# Minibinder variants against GTP diphosphokinase

Target, GTP diphosphokinase: MLQRVIKHLSYNLSKHDIAAQITGRIKHPISILYKLYRKGIKLEELTDIFAIRIVVIDEEKCYKALKIVHELYDHEKDKFKNYILNPKPNGYQSLHTIIITEDNYKIEIQIRDYNMHYNAESGDAAHWKYKNSF

Starting minibinder: NEEENREFLRLLHLVGDKLMAVLRKRGLSTDELRRLVEETEEALNRLVEAEEKGDEDEIEKADSELQPASERFLIAVYKIILAQ

The predicted pose of the binder on its target:
């Protein structure tokens, strides 16, 4: 499922001349398993496990990529976060949106440029290995 | 970290057993889910062992195998739940 969405995003971003590095990941596998074990095997416990990161050349391309993502997929409008405009206290910058696939998977899309990505990885390097995979 | 990965392993088996019971109640095969649990378990065990030894190359390799295995497992969980 994630690979299918990544290919679809890659094709459409390339079609609009946006060079992008796109990777998929699972955000909180332990938390999801804990919820399923404690609260039951049900859909509402699966809402925050899939993420896709899109890294582009600059800030303008971040907003352009976001527009394309929202043209391709429905999204949860109230879950959009603009950390480029309003960075987190640690200096983290990215656009966050939650898309909904046609088969009802919810995926967090994180869009940042190379400079924002480098700064995020530098902070994660200070926190050892936990910043990138979990 | 090693403690978190051990908890992941424990929960993997507990949730896996619950889902296999769901599949059996529906008269469905558990073979694919069992295979996915085993693959994820193998990658977790390699990661825990590599972390204990401090073998950074093996940690990177085991982690690179864990991500797709856990993805396949959680996708299967999604499919089982969505089919309800």
């Amino acid at each position: 499922m994630l690979q299918r969405v990544i290919k679809h995003l890659s094709y459409n971003l390339s079609k609009h001349d946006i060079a992008a590095q796109i990777t998929g990941r699972i955000k909180h596998p332990i938390s999801i398993l804990y919820k399923l074990y404690r609260k039951g095997i049900k859909l509402e416990e699966l809402t925050d496990i899939f993420a896709i990161r899109i890294v582009v050349i600059d800030e303008e391309k971040c907003y352009k990529a976001l527009k394309i993502v929202h043209e391709l997929y429905d999204h949860e409008k109230d879950k959009f976060k603009n950390y480029i405009l309003n960075p987190k206290p640690n200096g983290y910058q990215s656009l966050h949106t939650i898309i909904i696939t046609e088969d009802n998977y919810k995926i967090e899309i994180q869009i940042r440029d190379y400079n924002m990505h480098y700064n995020a990885e530098s902070g994660d390097a200070a926190h050892w290995k936990y910043k990138n995979s979990f | 970290n090693e403690e978190e990965n051990r908890e992941f392993l424990r929960l993997l088996h507990l949730v896996g057993d619950k889902l296999m019971a769901v599949l059996r109640k529906r008269g469905l095969s558990t073979d694919e889910l069992r295979r996915l649990v085993e693959e994820t378990e193998e990658a977790l065990n390699r990661l825990v062992e590599a972390e204990e030894k401090g073998d950074e190359d093996e940690i990177e390799k085991a982690d690179s195998e864990l991500q797709p295995a856990s993805e396949r497992f959680l996708i299967a969980v999604y499919k089982i739940i969505l089919a309800q």

Binding was judged from predicted interfaces, so structures and outcomes alike were computed rather than measured.

1. The first candidate changed Tyr78 to Ile in the binder's third helix, and computed binding went down relative to the starting design. The tyrosine had lain against the target's Leu43, Leu46, Ile49, Phe50 and Tyr105, whereas the variant could not be placed reliably on the target. At this stage, the interface may have depended on the ring's broad coverage of that hydrophobic patch.

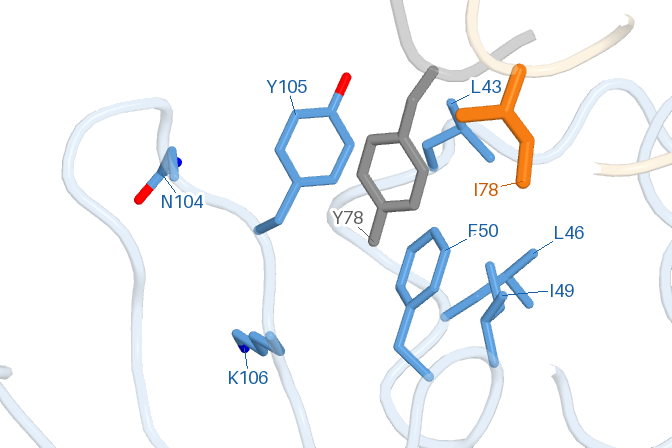
Tyr78 to Ile, with the old side chain in gray, the new one in orange and target residues, including Leu43, Leu46, Phe50 and Tyr105, in blue. The close-ups each come from a single predicted structure, whose polar contacts are dashed; the text follows the consensus of the predictions, so the two can differ.

2. Mutating Phe8 to Asn in the binder's first helix gave a predicted loss. The phenyl ring had rested on Pro29, Ile30 and Leu33 of a target helix, and no dependable binding arrangement emerged without it. A small polar amide was probably a poor match for those nonpolar side chains.

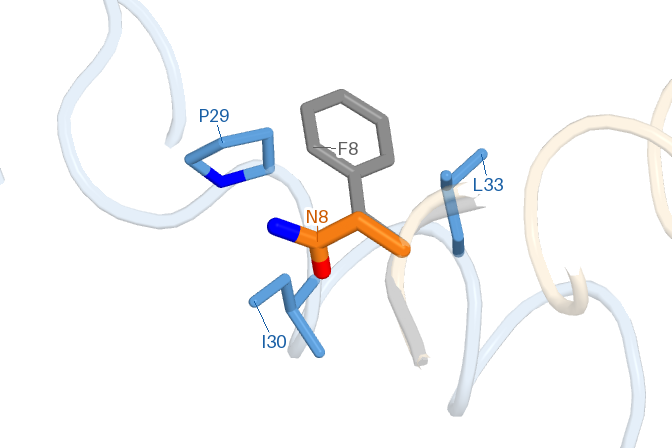
Phe8 to Asn, overlaid on the starting design's pose beside target Pro29, Ile30 and Leu33.

3. Glu7 to Arg and Leu12 to Ser, made together in the first helix, lowered computed binding. The original residues had only grazed target Ile30 and Leu33, respectively, and the candidate's position on the target was uncertain. Such marginal contacts did not explain the loss, and neither mutation was tested alone.

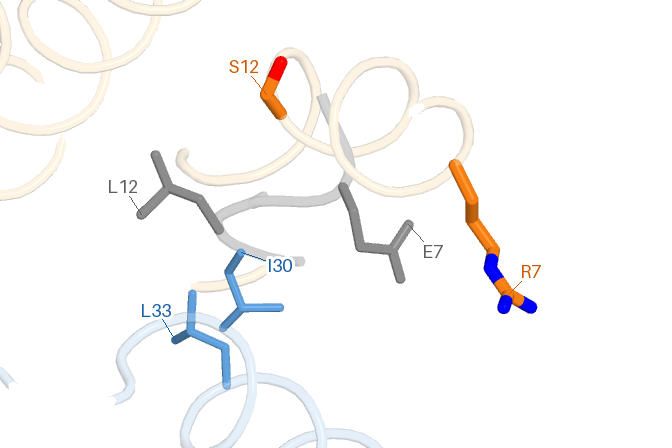
Glu7 to Arg and Leu12 to Ser, overlaid on the starting design's pose near target Ile30 and Leu33.

4. With Ser70 to Leu in the third helix, computed binding went up, and this candidate replaced the starting design as the current lead. Serine had scarcely reached target Ile26, while leucine sat against both Ile26 and Pro29, plausibly filling a hydrophobic gap. Elsewhere, binder Lys18 and Glu71 gained hydrogen bonds to the backbone of target Tyr37 and Leu2, respectively, and binder Val77 met target Leu46. In exchange, binder Glu71 left target Ile26, and binder Ile75 left target Phe50.

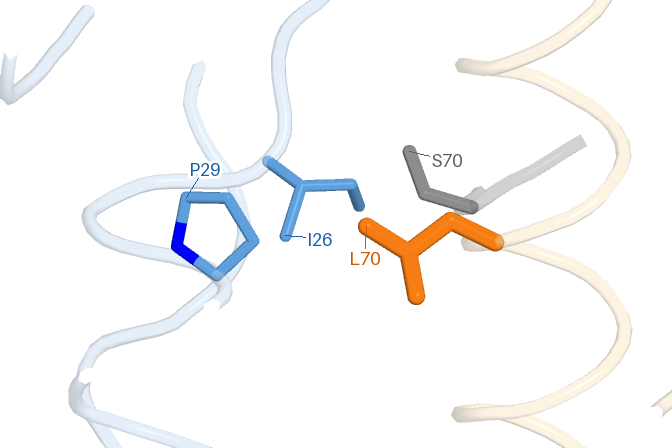
Ser70 to Leu, shown with target Ile26 and Pro29.

5. The next candidate paired Glu7 to His in the first helix with Val77 to Leu in the third, for a predicted loss against the current lead. Glu7 had been at the fringe of target Ile30, and Val77 had touched target Leu46. The longer leucine may have crowded that spot, but the modelled complex was too uncertain to show this, and either mutation could have been responsible.

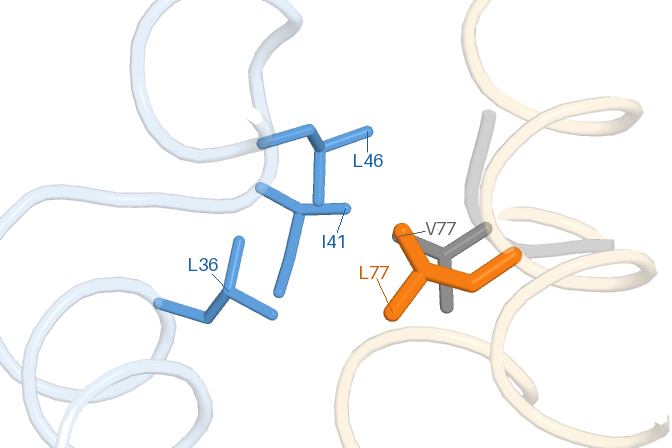
Val77 to Leu, shown with target Leu36, Ile41 and Leu46.

6. Lys18 to Leu in the first helix, combined with Tyr78 to Phe, sent computed binding sharply down. In the current lead, Lys18 lay along target Tyr37 and Ile41 and hydrogen-bonded to the Tyr37 backbone, while binder Tyr78 bonded to the backbone of target Leu46. Neither new side chain could donate a hydrogen bond, which may have mattered. No trustworthy pose was obtained, and the two effects could not be separated.

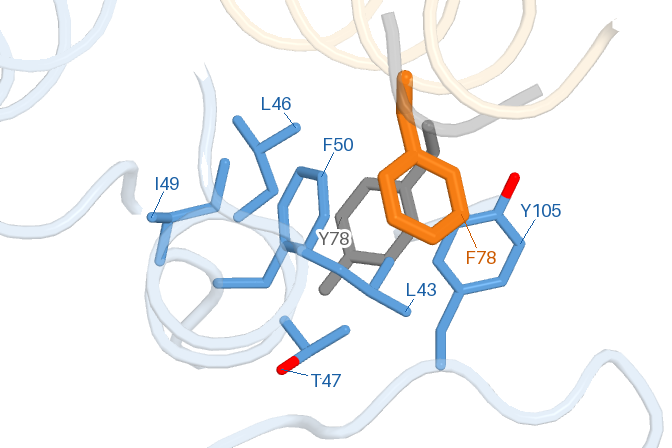
Tyr78 to Phe, among target residues including Leu43, Leu46, Phe50 and Tyr105.

7. Combining Lys18 to Phe with Gln67 to Ile produced a large predicted loss. Gln67, in the binder's third helix, had hydrogen-bonded to the backbone of target Ile26, as Lys18 had to that of target Tyr37. The candidate had no well-defined placement. As in the previous pair, replacing two polar groups with hydrocarbon may have left target backbone atoms without partners.

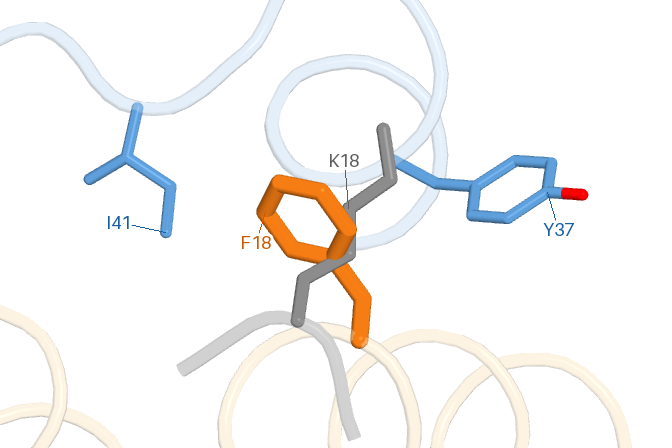
Lys18 to Phe, shown with target Tyr37 and Ile41.

8. Leu19 to Tyr in the first helix left computed binding about the same, and the mutation was not kept. Leucine had rested on target Ile41, whereas tyrosine only brushed target Leu36 and Gly40. The binder shifted, bringing its Phe73 onto target Leu33 and its Val77 from target Leu46 to Leu36, while its Leu11 and Leu70 lost touch with target Tyr37 and Pro29, respectively. These exchanges may have roughly cancelled.

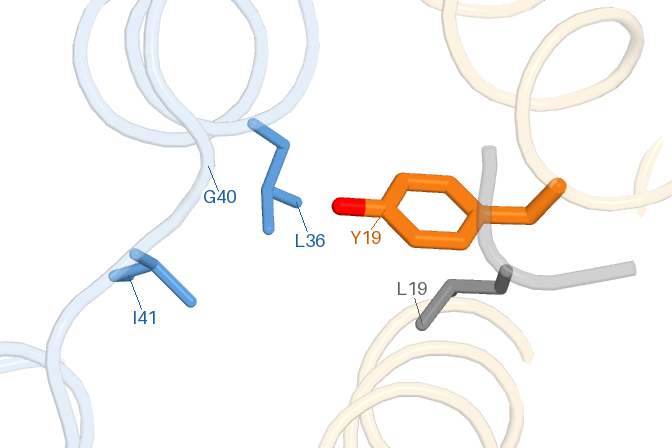
Leu19 to Tyr, shown with target Leu36, Gly40 and Ile41.

9. Changing Leu82 to Arg, near the end of the third helix, brought a large predicted gain. Leucine had contacted target Leu43. Arginine instead hydrogen-bonded to the backbone of target Asp103 and Asn104 and lay against Tyr105, and binder Ile75 regained target Phe50. A long side chain tipped with hydrogen-bond donors probably suited this stretch, where it could reach backbone carbonyls while covering an aromatic ring. The candidate, carrying Leu70 and Arg82, became the current lead.

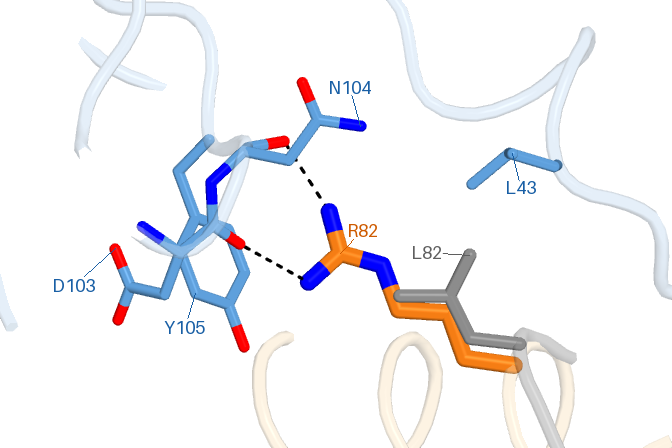
Leu82 to Arg, shown with target Leu43, Asp103, Asn104 and Tyr105.

10. Leu19 to Tyr was tried again, now alongside Arg82, and computed binding went down. The tyrosine traded leucine's contact with target Ile41 for a hydrogen bond to the backbone of target Leu36. Binder Glu4 and Leu11 picked up target Ile30, but binder Leu11, Lys18 and Leu70 lost their packing against target Tyr37, Ile41 and Pro29, respectively. Tyrosine thus rearranged the interface in both backgrounds and improved neither, and here the new contacts apparently fell short of replacing the old.

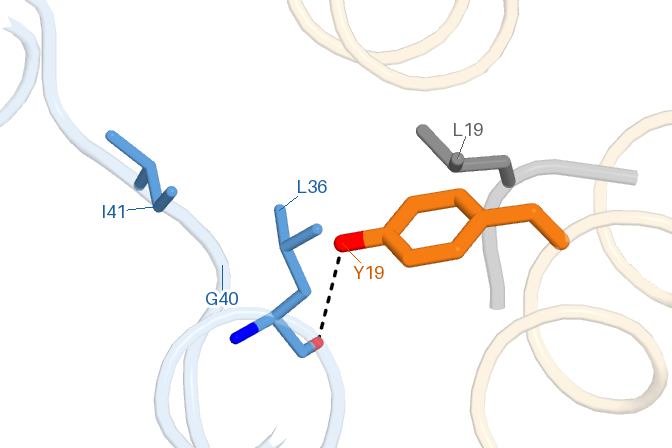
Leu19 to Tyr, beside target Leu36, Gly40 and Ile41.

11. When Val15 to Ala in the first helix accompanied Ile75 to Glu in the third, computed binding dropped steeply. Valine had touched target Leu33, Leu36 and Tyr37, of which alanine kept only Leu36. Glutamate stayed against target Met1 and bonded to its backbone, but gave up isoleucine's contacts with target Phe50 and Tyr105. The salt bridge from binder Asp63 to target Arg25 also disappeared. Both mutations thinned the hydrophobic packing, so either or both could have driven the loss.

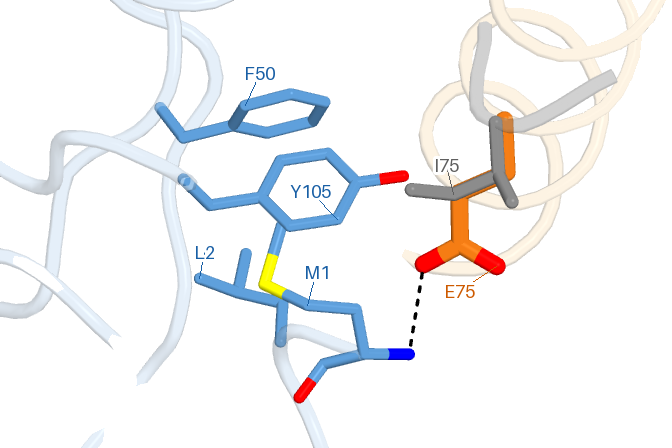
Ile75 to Glu, shown with target Met1, Leu2, Phe50 and Tyr105.

12. Phe8 to Trp resulted in a large predicted loss. Tryptophan met the same target residues as phenylalanine (Pro29, Ile30 and Leu33), so the local contacts did not account for it. Farther away, binder Ile75 and Arg82 both came off target Tyr105, which suggested that the bulkier ring disturbed how the binder was seated.

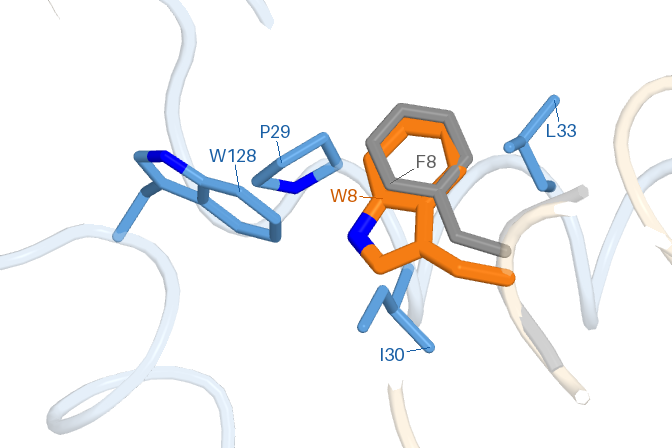
Phe8 to Trp, shown with target Pro29, Ile30, Leu33 and Trp128.

13. After Tyr78 to Trp, computed binding went far down. Tryptophan retained target Leu43, Leu46 and Tyr105, but lost Ile49, Phe50 and the hydrogen bond to the Leu46 backbone. Binder Asp63 and Gln67 also parted from target Arg25, and binder Lys18 from target Ile41. The wider double ring probably fitted this patch poorly despite its hydrophobic character.

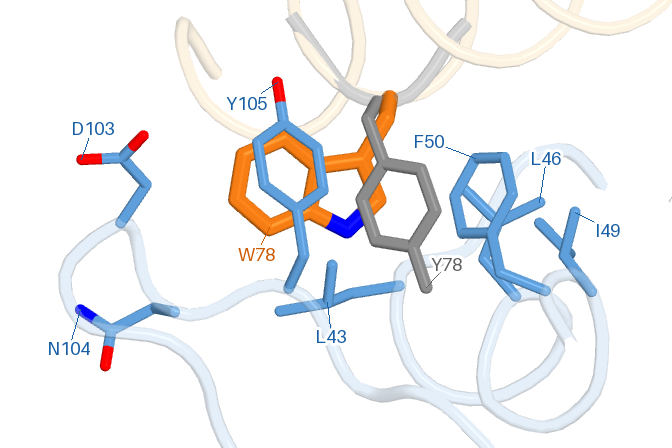
Tyr78 to Trp, among target residues including Leu43, Leu46, Ile49, Phe50 and Tyr105.

14. The candidate with Asp63 to Tyr in the third helix showed a large predicted loss. Aspartate had formed a salt bridge with target Arg25. Tyrosine instead met Tyr130 and Asn132 near the target's C-terminus, and binder Leu66 and Leu70 picked up target Phe134. Binder Gln67 moved its hydrogen bond from the backbone of target Ile26 to Gly24, and binder Glu71 lost its bond to target Met1. The added packing seemed a poor substitute for the charge pair and the polar contacts around it.

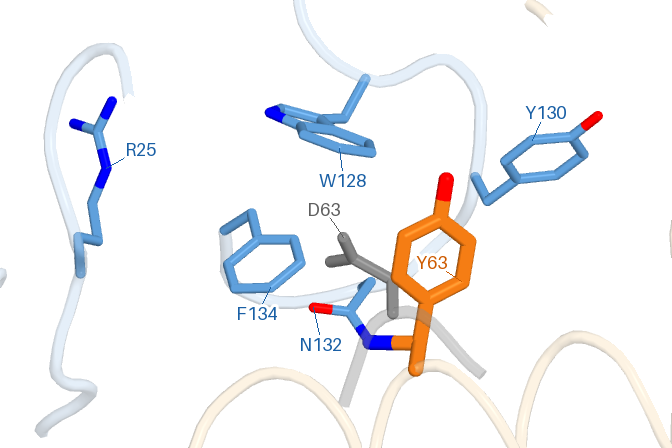
Asp63 to Tyr, shown with target Arg25, Trp128, Tyr130, Asn132 and Phe134.

15. Pro68 to Glu and Tyr78 to Ile, both in the third helix, gave a predicted gain and were carried into the current lead. Position 68 made no lasting contact with the target before or after. Isoleucine kept target Leu46, Phe50 and Tyr105 but lost Leu43, Ile49 and the backbone hydrogen bond, and binder Lys18 lost its packing against target Tyr37, so the contacts did not explain the gain. Removing a proline may have steadied the helix, and Leu70 and Arg82 may have made Ile78 easier to tolerate than in the first candidate. Neither mutation was isolated in this background.

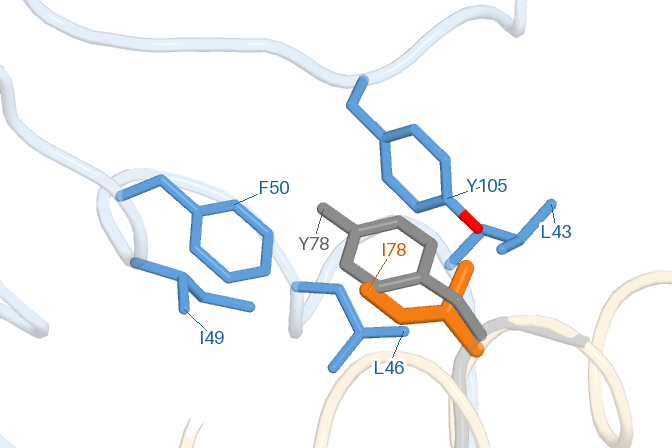
Tyr78 to Ile, shown with target Leu43, Leu46, Ile49, Phe50 and Tyr105.

16. With Leu66 to Tyr in the third helix, computed binding was essentially unchanged, and the current lead stayed in place. Leucine had no consistent partner on the target, and tyrosine only skimmed target Pro29, while binder Arg82 lost its packing against target Asn104. The position appeared too peripheral for the ring to add much.

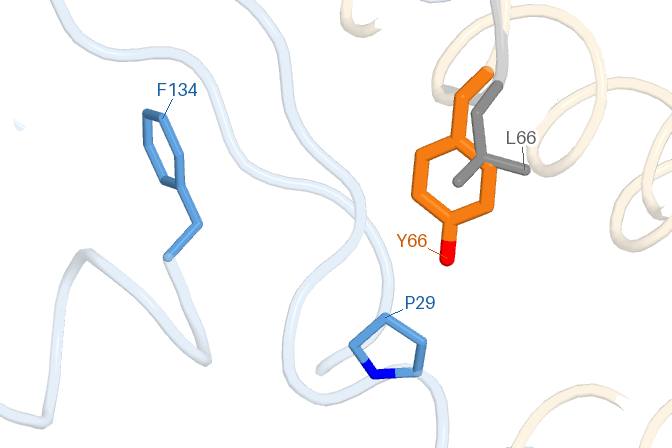
Leu66 to Tyr, shown with target Pro29 and Phe134.

The best design overall was candidate 15, which carried Pro68 to Glu, Ser70 to Leu, Tyr78 to Ile and Leu82 to Arg. Its interface was modelled with confidence, and its computed binding was far above that of the starting design.

Final sequence: NEEENREFLRLLHLVGDKLMAVLRKRGLSTDELRRLVEETEEALNRLVEAEEKGDEDEIEKADSELQEALERFLIAVIKIIRAQ

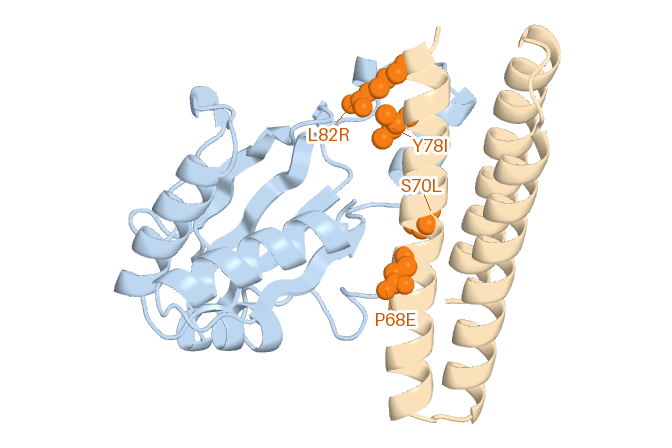
The whole final complex, with the target in pale blue, the binder in pale orange and the side chains that differ from the start as orange spheres.

Overall, the predictions favored two binder helices presenting a closely fitted hydrophobic face with polar anchors around it. On the first helix, Phe8, Leu11, Leu14 and Val15 covered the target's helical surface from Pro29 to Tyr37, and binder Leu19 met target Ile41. On the third, Leu70 and Leu74 covered target Ile26, while binder Ile75, Ile78 and Ile81 shared the patch around target Leu46, Phe50 and Tyr105.

The clearest predicted gains came from leucine at binder position 70 and from arginine at 82, which reached the backbone of target Asp103 and Asn104. The predictions also favored an acidic residue at binder position 63, opposite target Arg25. On the weaker evidence of paired mutations, they favored hydrogen-bonding side chains at 18 and 67, branched hydrophobic ones at 15 and 75, and glutamate over proline at 68. Isoleucine at 78 was favored only in the company of Glu68, Leu70 and Arg82. The models argued against asparagine at 8, tryptophan at 8 or 78, and tyrosine at 63, and showed no benefit from tyrosine at 19 or 66.